Engineer: The target is a RimJ/RimL family N-acetyltransferase from Allocatelliglobosispora scoriae: MMTTERLELREFTYELAEQIVAGEREDTWAADYPTGGDVVVAQHVLRAQLRGEWVPYQLVLRESGTVIGGAGYHGPPNVEGTVEVGYGVAVSHQGRGYATEATRALVERAIELGAHRVVAHTDGSNAASRQVLENLGFALVRAEPQVEDGYYYMLTF

The starting design is an 84-residue minibinder: SEEEERRERYGAELVELLVEARDENETYRLLVPYSYLPYRNLEERLRRAHRRRGGTPAEERRVARRVRELLREHVHFRRMFGAR

Predicted complex (target, then binder):
């Protein structure tokens, strides 16, 4: 379990993933969480049988215990040492730097665990998502504006 | 280059695993670490690696079909988290 200044990053367990897929909420979740993207994450966790540290996480506000989004790894690094991250904060909590804060922690942990680079993709029209990556020093490697999630960013360390 | 050599070696190993994969879920799990690659690039790498290891055309077609089927789901996979 990772923590940041304002967040606890809580592992996406199989139990949590099943709960999200079933549409079952907790009172401590933000009203607009989970999003459609978080449902996709839950399905991925179950299908890929993800476990260990190379997993997605819930973003939990330390002050209130409110779940406001998700961020994490799509899976373990490949043989080249490349791992992909994703992140998403519920609309009610966007614009406060939470995605950047969470993603920075994920990058730092990936370095500690021996990854050689982190990659991410986003839609070219998603300015907020692109700003998160650029704030963290990711370079835009490939841009395909007409392709959904066609912008690929990379951070090498 | 060392990077190119690593990719070629890995491609050969991945092809062997994909040929032996028993179902779509096993194929999915094997490809997760490469989900960030464009479909065309991943398929091309796998086909090239398969031919270099002396694989048959029938095996190549089976591997390509499995990869293509997984990549049909790739749009959903890339939407994970719905970055916002």

How does it sit?

Analyst: It has no reliably predicted position on the target. All structures and binding effects here are computed and should not be taken as experimental findings.

Engineer: Take binder mutations R7Y in helix 1 and R78Y in helix 4. Is the prediction a stronger binder, a weaker one, or no change?

Analyst: No change. Swapping these charges for aromatic rings leaves the binder unplaced, so the start remains the working design.

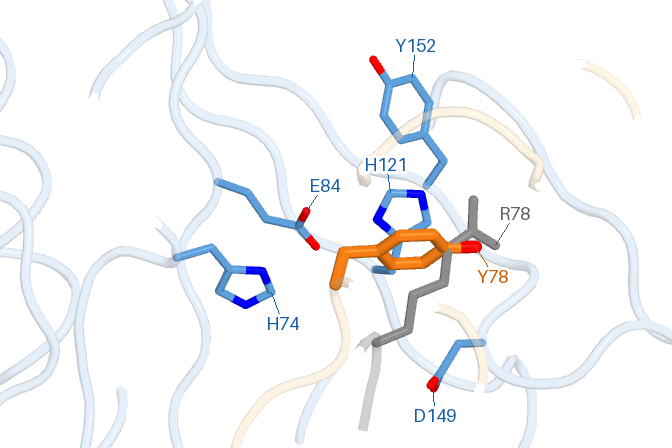
Binder R78Y near target H74, E84 and H121, with old side chains gray, new ones orange and target residues blue. Each close-up shows one of several predicted models, with close polar atoms joined by dashes; only those that persist from model to model count as bonds in the text.

Engineer: What is the predicted net effect of R84Y, at the binder's tail end?

Analyst: Essentially none. There is still no dependable pose to interpret, and R84 stays.

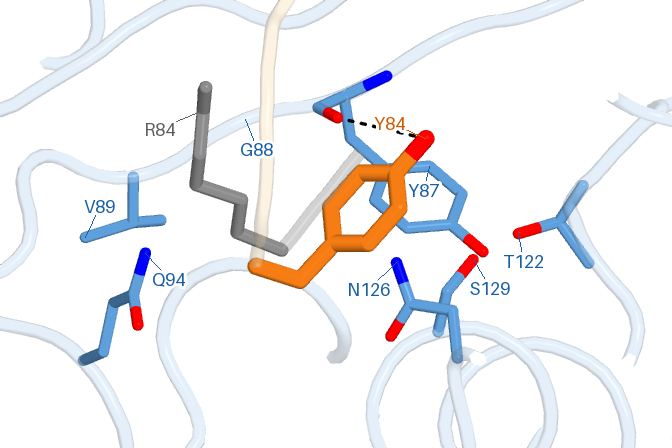
Binder R84Y near target Y87, N126 and S129.

Engineer: Y10L in helix 1 with H76R in helix 4: tighter, looser or the same in the model?

Analyst: Tighter, and a pose emerges. Binder L10 rests against target E80, while binder R76 grazes target V40 and Q43. The smaller leucine may fit better than tyrosine, but either mutation could be responsible. This becomes the working design.

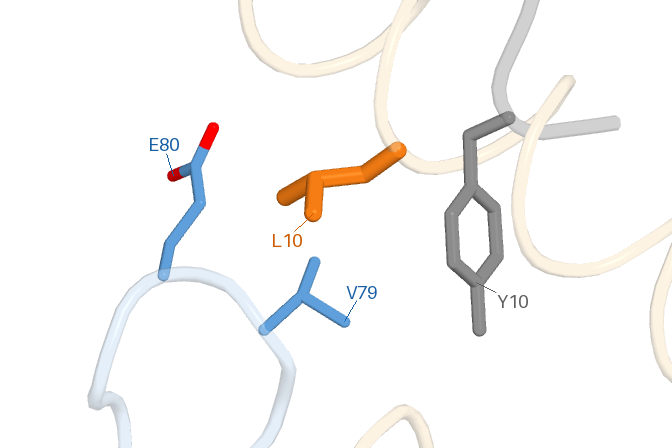
Binder Y10L near target V79 and E80, with the two designs overlaid.

Engineer: Could R6W in helix 1 and Y34Q in helix 2 tighten the predicted hold?

Analyst: No, it is far looser, and the pose dissolves. Binder R6 forms a salt bridge with target E80, despite the like-charged target R117 nearby, and binder Y34 leans on target N78. Losing either the charge or the ring could unseat the binder. Both mutations are dropped.

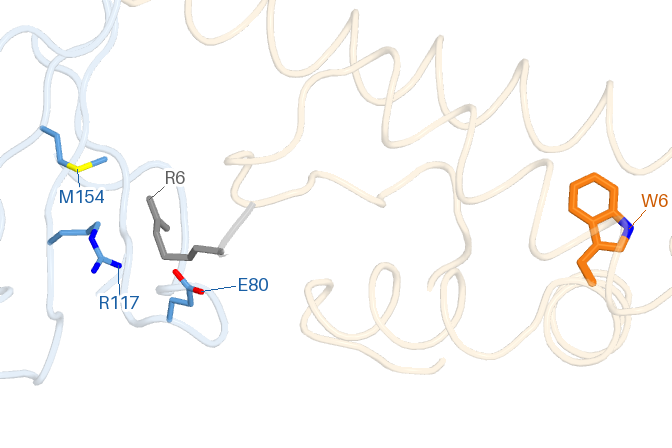
Binder R6W near target E80 and R117, with the two designs overlaid.

Engineer: Where does the prediction put F81Y, in the binder's tail loop: stronger, weaker or unchanged?

Analyst: Unchanged. Binder F81 nestles among target V41, P56, A71, G72, H74 and G86. Tyrosine keeps part of that packing and hydrogen-bonds to the backbone of target A71 and G72, but binder A83 loses its bonds to target H121 and T122. The gains and losses may cancel. F81 stays.

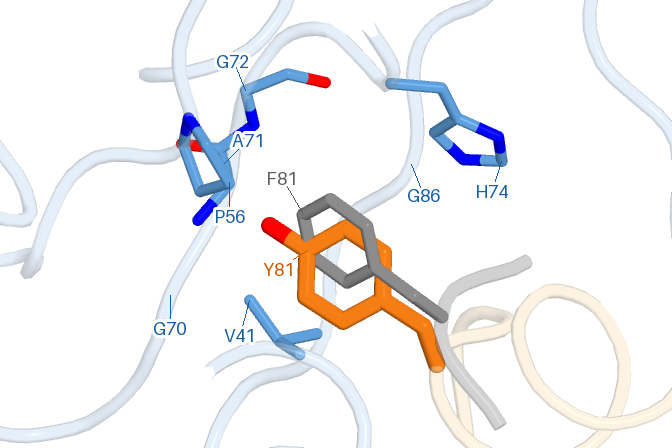
Binder F81Y among target V41, A71, G72 and G86.

Engineer: What net effect is expected from E73Y and F77Q in helix 4?

Analyst: Little or none. Binder position 73 trades a salt bridge with target R47 for a glancing touch. Binder F77 lies against target V40, V41, H44 and H74, whereas glutamine reaches only V40. A new salt bridge from binder E24 to target R47 may compensate. Neither mutation is kept.

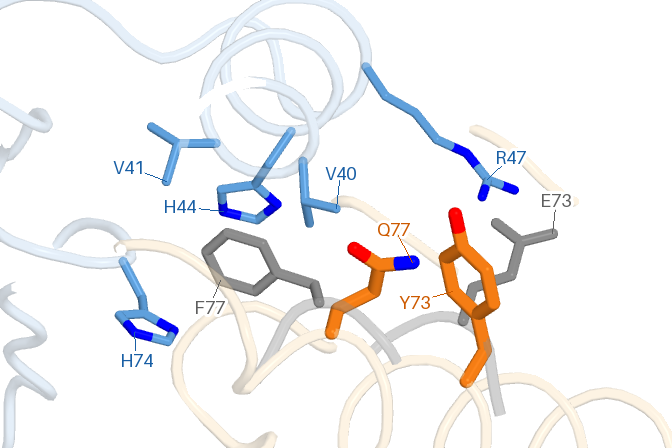
Binder F77Q and E73Y near target V40, H44 and R47.

Engineer: And the computed verdict on N25D in helix 2 with R79N in helix 4?

Analyst: About the same. Binder position 25 turns a hydrogen bond with target R47 into a salt bridge, while position 79 does the reverse with target E148. That looks like an even trade, and the working design stands.

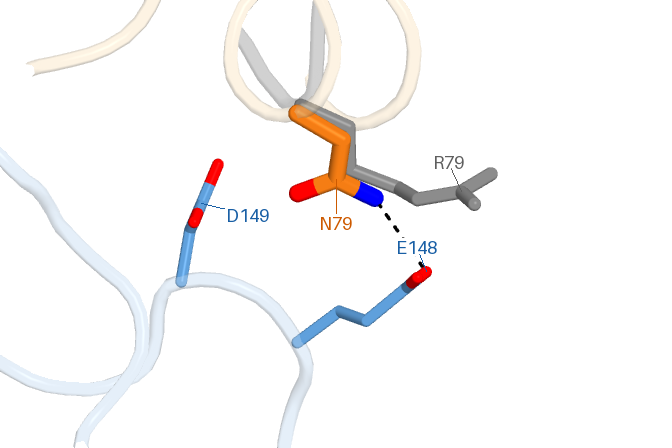
Binder R79N beside target E148 and D149.

Engineer: Might R9M in helix 1 and A83E in the tail give a firmer modelled hold?

Analyst: No, a looser one, without a reliable pose. Methionine cannot replace binder R9's salt bridge to target E80. Binder A83 tucks against target Y87, its backbone bonded to H121, T122 and S129, so a larger, charged residue may not fit. Both are discarded.

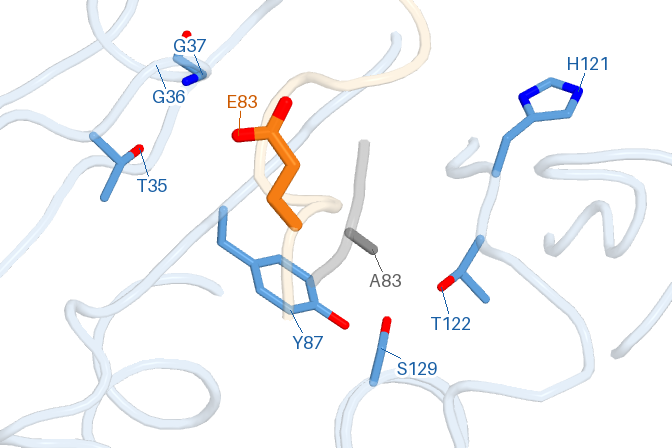
Binder A83E near target Y87, H121 and T122, with the two designs overlaid.

Engineer: Is Y34T with F81V predicted to be stronger, weaker or unchanged?

Analyst: Weaker. Binder position 34 loses its contact with target N78. Valine at 81 touches target V40, V41 and H74 but no longer reaches P56, A71, G72 or G86, suggesting it is too short for that pocket. Either loss could matter, and neither mutation stays.

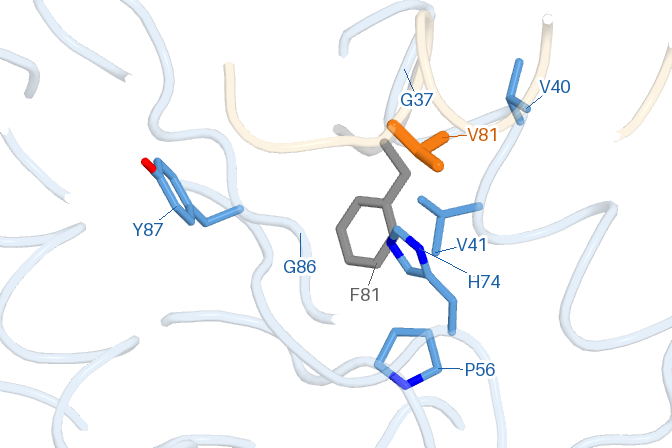
Binder F81V near target V41, P56 and H74.

Engineer: What is the modelled net effect of R9E with Y28I in helix 2?

Analyst: A loss in binding, and the pose becomes uncertain. Binder position 9 now carries the same charge as its former partner, target E80. Binder Y28 hydrogen-bonds to target H44 and lies along R47 and A48, and isoleucine has neither its ring nor its hydroxyl. The working design keeps R9 and Y28.

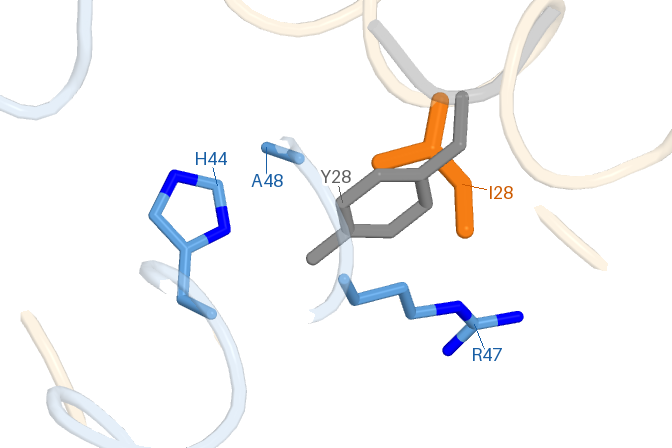
Binder Y28I near target H44, R47 and A48.

Engineer: P33R alone, in helix 2: tighter, looser or the same by prediction?

Analyst: Much tighter. Binder P33 contacts target N78, whereas R33 bonds backbone to backbone with target V79. Proline lacks an amide hydrogen and restricts the chain, so removing it may allow this pairing. Binder R7 takes over from R9 in bridging to target E80, and binder E24 pairs with target R47. This is the new working design.

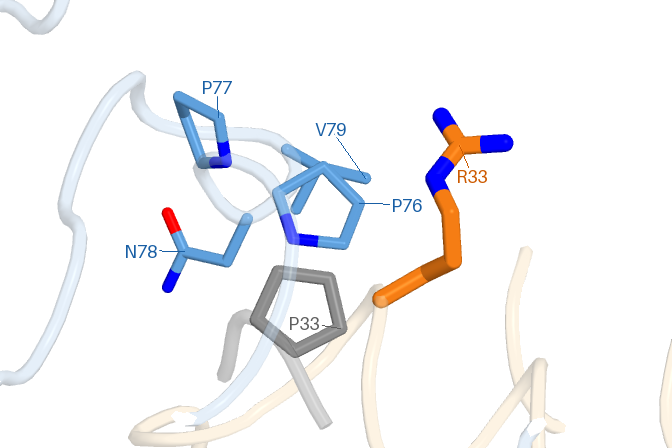
Binder P33R beside target N78 and V79.

Engineer: Could Y36R and L37D, in the loop after helix 2, improve the expected hold?

Analyst: No, it is far looser, with no settled pose. Binder Y36 lies on target T82 and E84, hydrogen-bonding to the latter, and binder L37 brushes target V79 and E80. Aspartate may be repelled by these acidic neighbors, though its effect cannot be separated from the arginine's. Both are dropped.

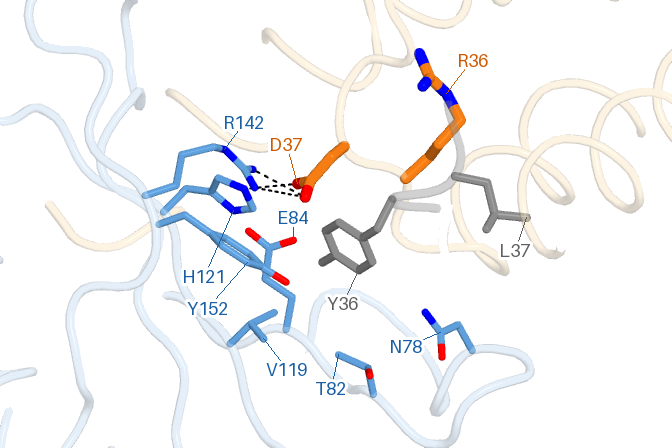
Binder Y36R and L37D near target N78, T82 and E84.

Engineer: How is R29K in helix 2 with F81L predicted to fare: stronger, weaker or unchanged?

Analyst: Weaker. Binder K29 keeps the hydrogen bond to target Q49 but leaves A48. Like valine, leucine at 81 misses target P56, A71, G72 and G86, and binder Y28 also loses target H44. This fits a preference for a ring at 81, although neither aliphatic residue appears alone. The working design stands.

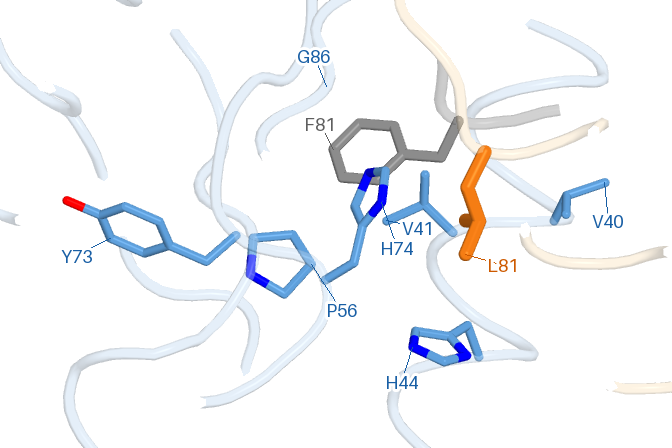
Binder F81L near target V41, H44 and H74.

Engineer: What is the computed net effect of Y36G with M80E in helix 4?

Analyst: A gain in binding. Binder G36 gives up the contacts with target T82 and E84, so that tyrosine is dispensable here. Binder E80 touches target G37 and V40 just as methionine does, while binder Y39 and V75 now meet target Q146. Glycine may let the loop resettle, but the contacts do not single out a cause. Both enter the working design.

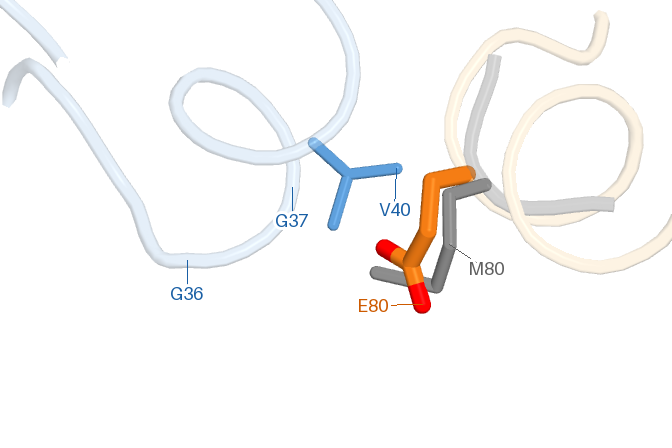
Binder M80E beside target G37 and V40.

Engineer: What is the model's verdict on F77L alone?

Analyst: Much looser. Binder F77 spans target V41, H44 and H74, while leucine retains only H44, and binder R7 and L10 lose their packing on target E80. The ring appears to help seat this design. Yet the earlier design tolerates F77Q alongside E73Y, so lost packing is not the whole explanation. F77 stays.

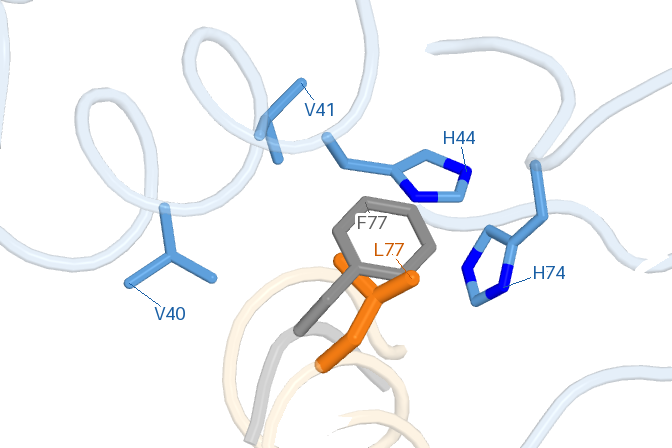
Binder F77L near target V41, H44 and H74.

Engineer: Could binder mutations R33E and E80F tighten the predicted hold?

Analyst: No, they loosen it. Binder E33 keeps the backbone bond to target V79, and binder F80 still touches target G37 and V40, so those contacts do not explain the decline. Binder F81 shifts away from target P56 and A71, perhaps displaced by its bulkier neighbor. Neither is kept.

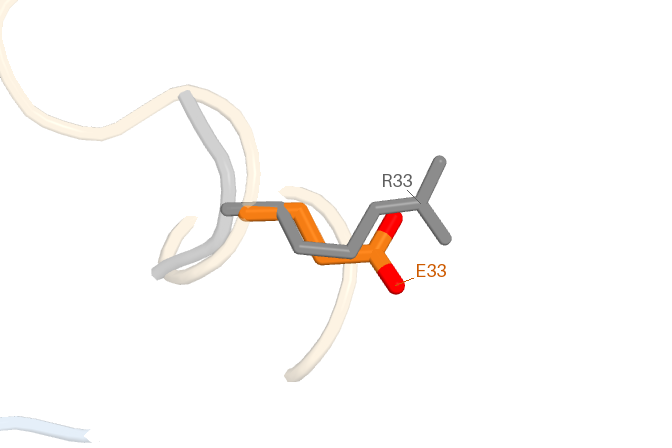
Binder R33E, with no target residue close enough to be drawn.

Engineer: Which design is best overall?

Analyst: The one carrying Y10L, P33R, Y36G, H76R and M80E. It has a confidently modelled interface and is predicted to bind far better than the start: SEEEERRERLGAELVELLVEARDENETYRLLVRYSGLPYRNLEERLRRAHRRRGGTPAEERRVARRVRELLREHVRFRREFGAR

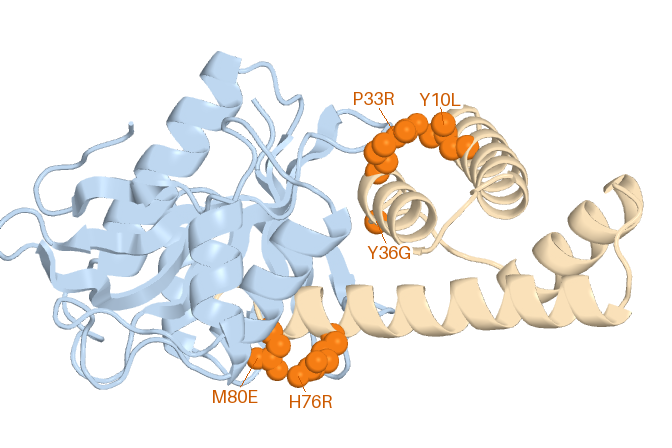
The final complex, with the target pale blue, the binder pale orange and side chains that differ from the start as orange spheres.

Engineer: So what does this target want from a binder?

Analyst: The predictions favor aromatic rings at binder 77, against target V41, H44 and H74, and at 81, reaching toward target A71 and G86. Beyond them, a small residue at binder 83 appears to suit the tail's backbone pairing with target Y87 and H121.

Around target V79 and E80, they favor arginines at binder 6 and 7, leucine at 10, tyrosine at 34, and arginine over proline at 33, where the contact is through the backbone. Charges are matched elsewhere too: binder E24 and E73 meet target R47, and binder R78 meets target E84 and E144. Binder Y28 adds a ring and a hydrogen bond at target H44.

The clearest things to avoid are proline at binder 33 and leucine at 77. With less certainty, because these come from paired mutations, the predictions also disfavor aliphatic residues at 81, bulky charge at 83, losing R6 or the tyrosines at 28 and 34, and acids at 9 or 37, near target E80.